# Fitting a nanobody to ribonuclease P protein component 2

How do you cover a small hydrophobic patch ringed by charges of both signs? Burying nonpolar surface generally pays, but any charged group stripped of water along the way needs a new partner. That is the problem posed by this site on ribonuclease P protein component 2 from Candidatus Nanohaloarchaea. All structures and outcomes here are computational predictions, untested by experiment.

Target: MKRKIPAERKSQRYIKFKIHSNTDHSLSDIVEEFWSAVHSYMGSKDASQAEPWLIANKFSRQNQEGVIRVNRDFEDDLRTSLILIDKVQGEDAFLSTQDVSGTLRKLD

Starting nanobody: QVQLVESGGGLVQAGGSLRLSCAASGSTISGARVGWYRQAPGKQRELVAAILPSGKIHYADSVKGRFTLSRDNAKNTVYLQMNSLKPEDTAVYYCNVDTSGDYWGQGTQVTVSS

Numbering runs sequentially along each chain, without an antibody scheme. Each design is built on and compared with the template, meaning the best sequence so far.

## 1. K56R

K56R, in CDR2, leaves predicted affinity about the same, so the template keeps lysine. Either side chain forms salt bridges with target D86 and D92 while sitting near the positive K87. Arginine adds packing against K87 and D92, but elsewhere binder K64 loses its hydrogen bond to target N22, and binder D98 its salt bridge to target R79. The gains and losses may cancel.

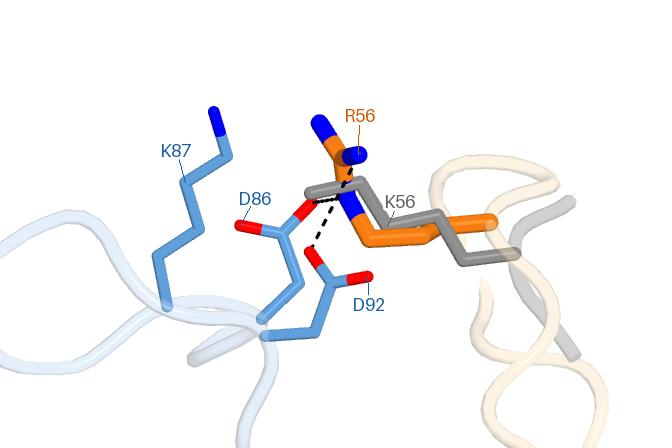
K56R beside target D86, K87 and D92, with the old side chain gray, the new one orange and target residues blue. Each close-up shows one of several predicted models, with close polar atoms joined by dashes; the text follows the consensus of the predictions, so the two can differ.

## 2. S54A and T99Y

Combining S54A in CDR2 with T99Y in CDR3 is strongly disfavored by the calculation, and neither is kept. In the template, S54 hydrogen-bonds to target D86, and T99 only grazes target T80 and I83. Alanine removes the bonding hydroxyl and tyrosine adds bulk, so either could be responsible. The new complex is too uncertain to interpret.

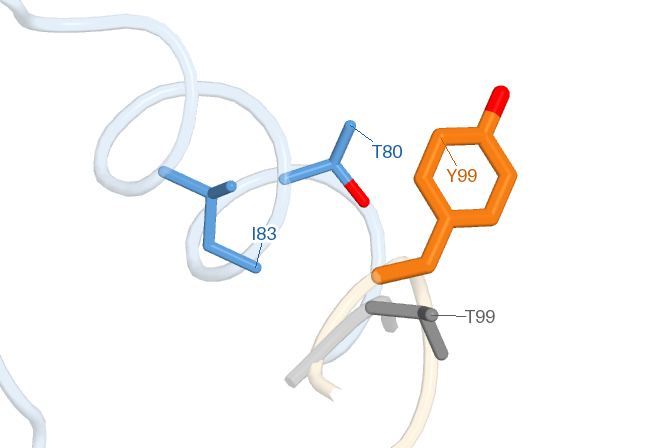
T99Y with target T80 and I83.

## 3. P53E and K56Y

With P53E and K56Y, both in CDR2, computed binding goes down sharply, and the template stands. P53 normally rests against target I83 and L84, while K56 pairs with target D86 and D92. No reliable binding geometry emerges for this design. Plausibly, adding an acid and removing a base makes the loop a poor match for those aspartates, though losing proline's rigidity could also matter.

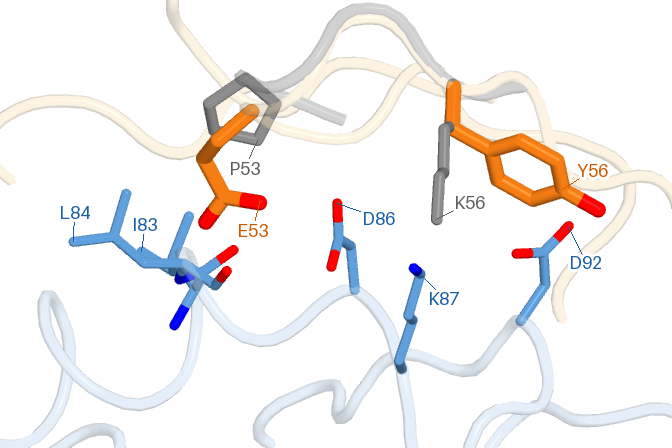
P53E and K56Y laid onto the template's pose, with target I83, L84, D86, K87 and D92.

## 4. L52G and D98A

L52G in CDR2 plus D98A in CDR3 underperforms in silico and is dropped. Leucine lies against target D86 and F94, whereas glycine makes no lasting contact. A98 still touches target I83 but cannot form aspartate's salt bridge with R79. Each replacement removes an interaction, so the cost cannot be assigned to either alone.

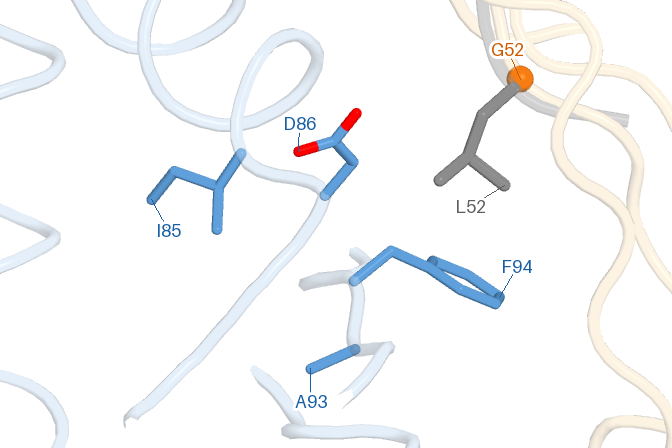
L52G with target I85, D86, A93 and F94.

## 5. H58M

The CDR2 replacement H58M is predicted to improve binding and enters the template. Histidine contacts target H20, S21 and F94; methionine keeps F94 and shifts toward D92 and A93. Its flexible, nonpolar chain may follow this surface better than a rigid ring.

Nearby, binder K56 gains packing against target D92 and a hydrogen bond to the D86 backbone. Binder D61 takes over from K64 in bonding to target N22, while the salt bridge from binder D98 to target R79 disappears.

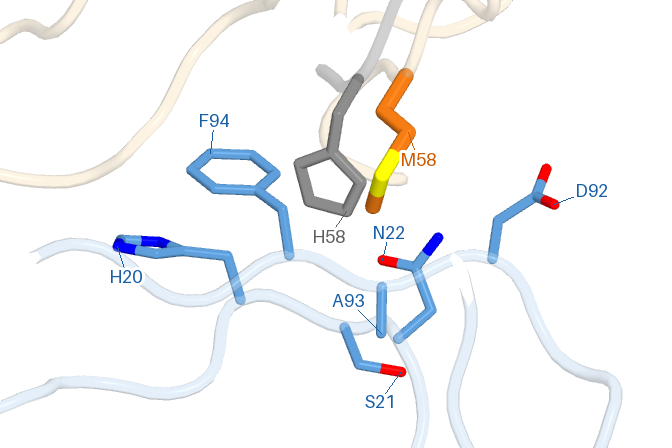
H58M with target H20, S21, N22, D92, A93 and F94.

## 6. A50L

A50L, in CDR2, makes predicted affinity decrease steeply, so alanine stays. Both residues touch target F94, and the larger one gains no new partner. Meanwhile, binder R33 loses contact with F94, and binder D61 lets go of target N22. Leucine probably crowds the aromatic ring and shifts the surrounding interface.

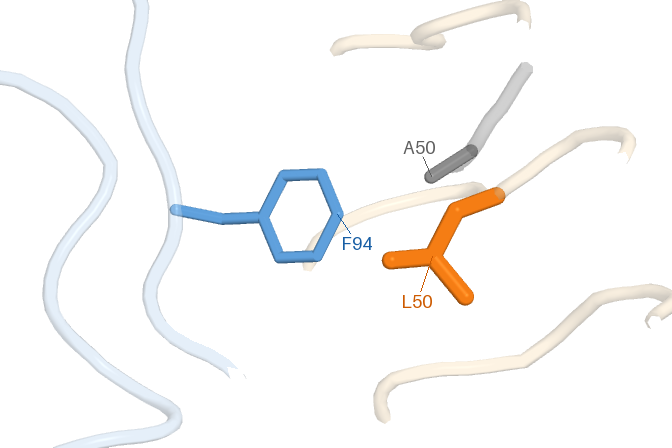
A50L with target F94.

## 7. D98E

Computed binding goes up with D98E in CDR3, and this design becomes the template. Aspartate here only leans on target I83. Glutamate keeps that contact and hydrogen-bonds to both the backbone and side chain of target T97. Since the charge is unchanged, the likely benefit is the reach of an extra methylene. The gain comes despite binder D61 losing its contacts with target N22.

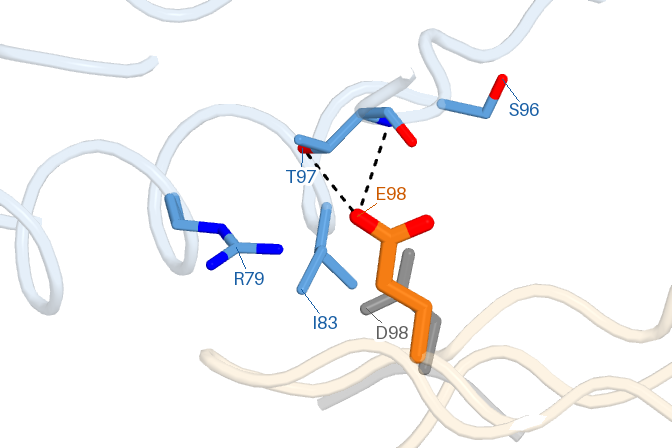
D98E with target R79, I83, S96 and T97.

## 8. S100A

S100A, also in CDR3, makes no appreciable difference to computed binding, and serine is retained. Both residues sit against target D76 and hydrogen-bond to target R79 through their own backbone. That bond needs no hydroxyl, which probably explains the tolerance.

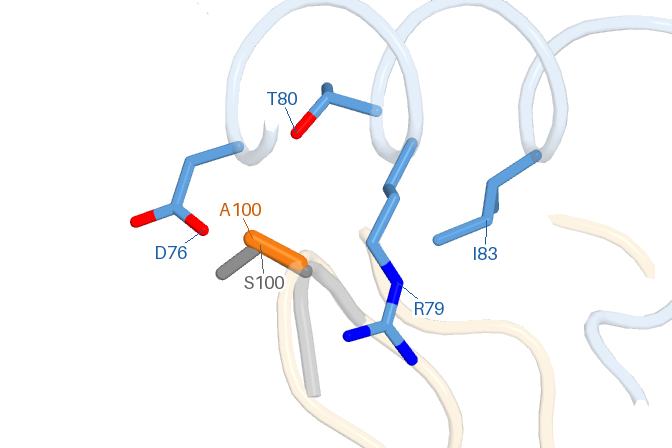
S100A with target D76, R79, T80 and I83.

## 9. L52V

L52V in CDR2 is predicted to impair binding severely and is not carried forward. Valine still reaches target F94 but loses leucine's contact with D86, and binder K56 loses its hydrogen bond to the D86 backbone. Hydrophobicity alone seems insufficient: valine is shorter and branches closer to the backbone, which may change how the loop settles.

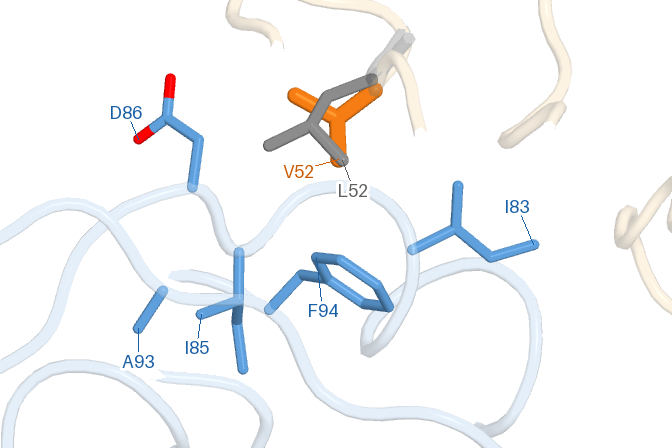
L52V with target I83, I85, D86, A93 and F94.

## 10. M58T

The design carrying M58T in CDR2 underperforms by a wide margin in silico, leaving methionine in place. Threonine touches target F94 but gives up D92 and A93, and binder P53 loses contact with target L84. A short, polar side chain apparently cannot span the surface that methionine covers.

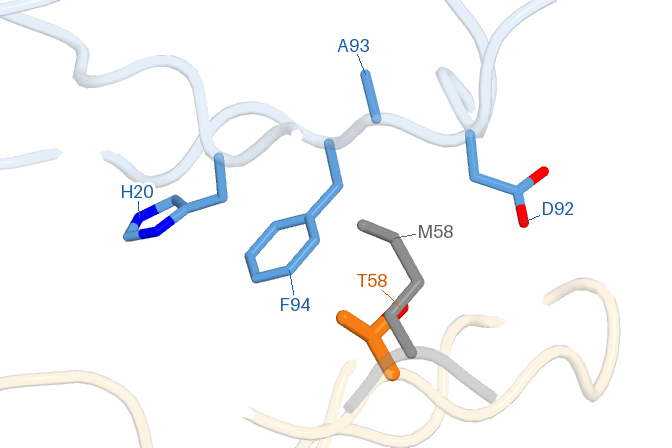
M58T with target H20, D92, A93 and F94.

## 11. R33I and G101R

Together, R33I in CDR1 and G101R in CDR3 are favored by the calculation, and both join the template. R33 touches target F94 and hydrogen-bonds to the L95 backbone. Isoleucine gives up that bond but covers both I83 and F94, a natural match for a nonpolar side chain.

G101 scarcely reaches target R79, whereas R101 forms a salt bridge with target D76, albeit close to R79's positive charge. Binder D102 also regains a salt bridge with R79. Better packing, better charge pairing or both could explain the gain.

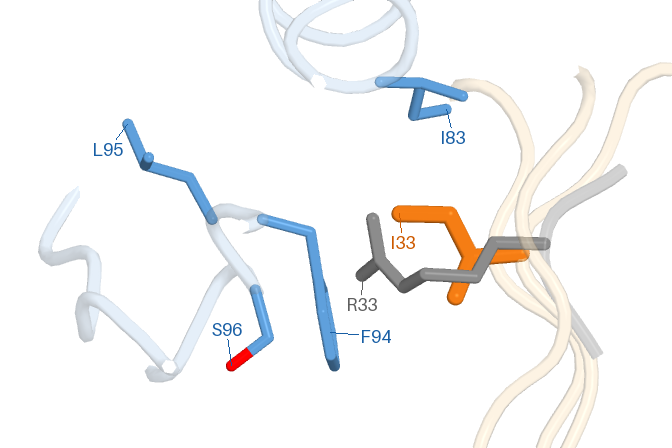
R33I with target I83, F94, L95 and S96.

## 12. G31L and D102Y

Predicted affinity decreases when G31L in CDR1 accompanies D102Y in CDR3, so the template is unchanged. Position 31 only skims target I83 with either residue. Y102 lies against target R79 and T97 but sacrifices aspartate's salt bridge to R79. The lost charge pair is a plausible cause, although an effect of leucine on loop shape cannot be excluded.

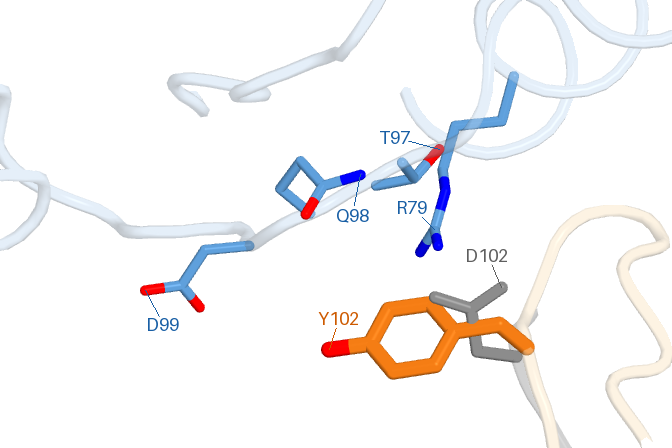
D102Y with target R79, T97, Q98 and D99.

## 13. I33N

I33N, in CDR1, is disfavored by the calculation, and isoleucine remains. Asparagine keeps contact with target I83 but loses F94, and the salt bridge between binder D102 and target R79 goes too. The two side chains are broadly similar in size, suggesting that a polar amide is less suited to this hydrophobic spot.

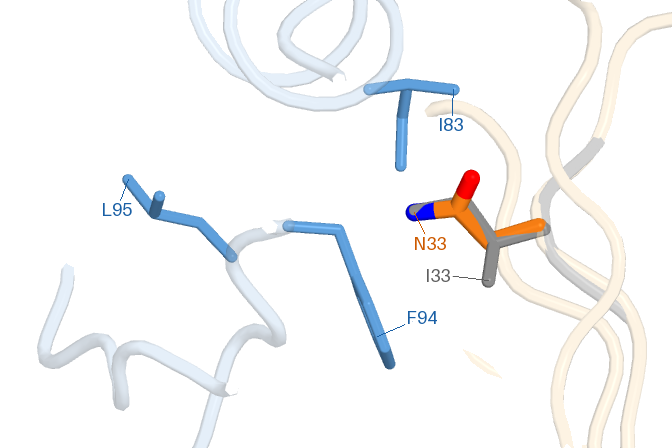
I33N with target I83, F94 and L95.

## 14. K56R and M58K

Making K56R and M58K together in CDR2 sends computed binding far down, and both are discarded. R56 preserves the salt bridges to target D86 and D92, but loses the packing and backbone hydrogen bond at D86 and approaches the positive K87. K58 keeps target F94 while leaving D92 and A93 to touch S21 and hydrogen-bond to N22. K56R alone is roughly neutral in design 1, which points toward M58K, although that comparison uses an earlier template.

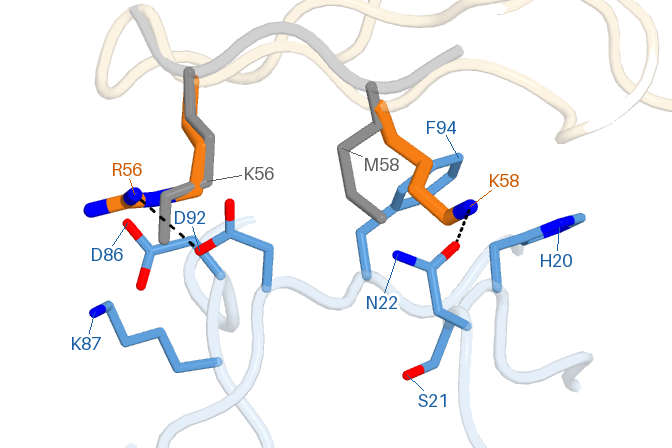
K56R and M58K with target H20, S21, N22, D86, K87, D92 and F94.

## 15. L52Y

L52Y in CDR2 is predicted to impair binding greatly, so leucine is kept. Leucine fits against target D86 and F94, while the tyrosine design cannot be placed on the target with confidence. The ring may be too bulky for this space, but there are no dependable contacts to confirm that.

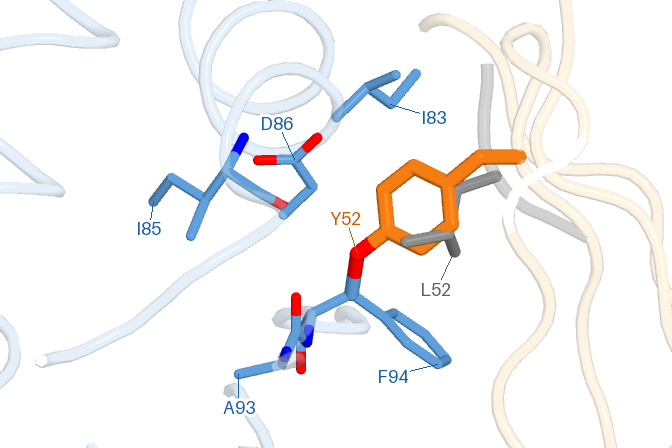
L52Y with target I83, I85, D86, A93 and F94.

## 16. R101F

With R101F in CDR3, predicted affinity holds about level, and the template keeps arginine. Phenylalanine only brushes target D76 and R79, so both the salt bridge to the former and the like-charge approach to the latter vanish. Binder E98 also gains a salt bridge with R79. These effects may offset one another.

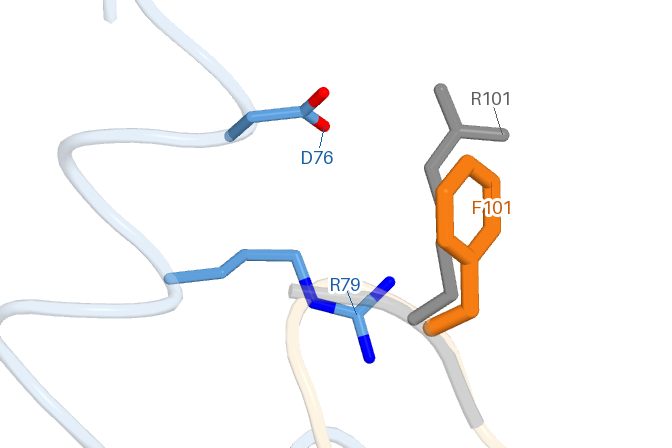
R101F with target D76 and R79.

## What this target wants from a binder

The overall best is design 11, carrying R33I, H58M, D98E and G101R. It far outperforms the starting nanobody in silico, and its interface is modelled with confidence.

Final sequence: QVQLVESGGGLVQAGGSLRLSCAASGSTISGAIVGWYRQAPGKQRELVAAILPSGKIMYADSVKGRFTLSRDNAKNTVYLQMNSLKPEDTAVYYCNVETSRDYWGQGTQVTVSS

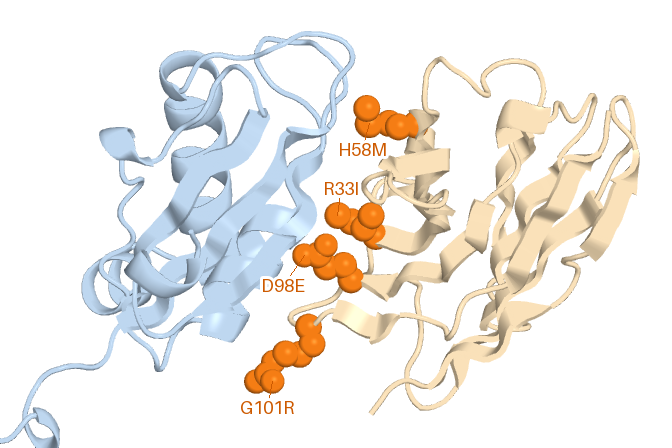
The final complex, with the target pale blue, the binder pale orange and side chains that differ from the start as orange spheres.

The predictions favor a closely fitted nonpolar cover over target I83 and F94, supplied by binder I33, A50, L52, P53, M58 and framework L47. Among the residues tried, they prefer isoleucine at 33, small alanine at 50, leucine at 52 and long, uncharged methionine at 58.

Around that core, they favor polar partners with suitable reach: binder S54 for target D86, K56 for target D86 and D92, E98 for target T97, and D102 for target R79. Support for S54 and D102 comes only from contacts and paired replacements. Positions 100 and 101 appear more forgiving.

The calculations argue against extra bulk at 50, shrinking or enlarging L52, and short polar residues at 33 or 58. Near target F94, even a conservative replacement can carry a large predicted cost.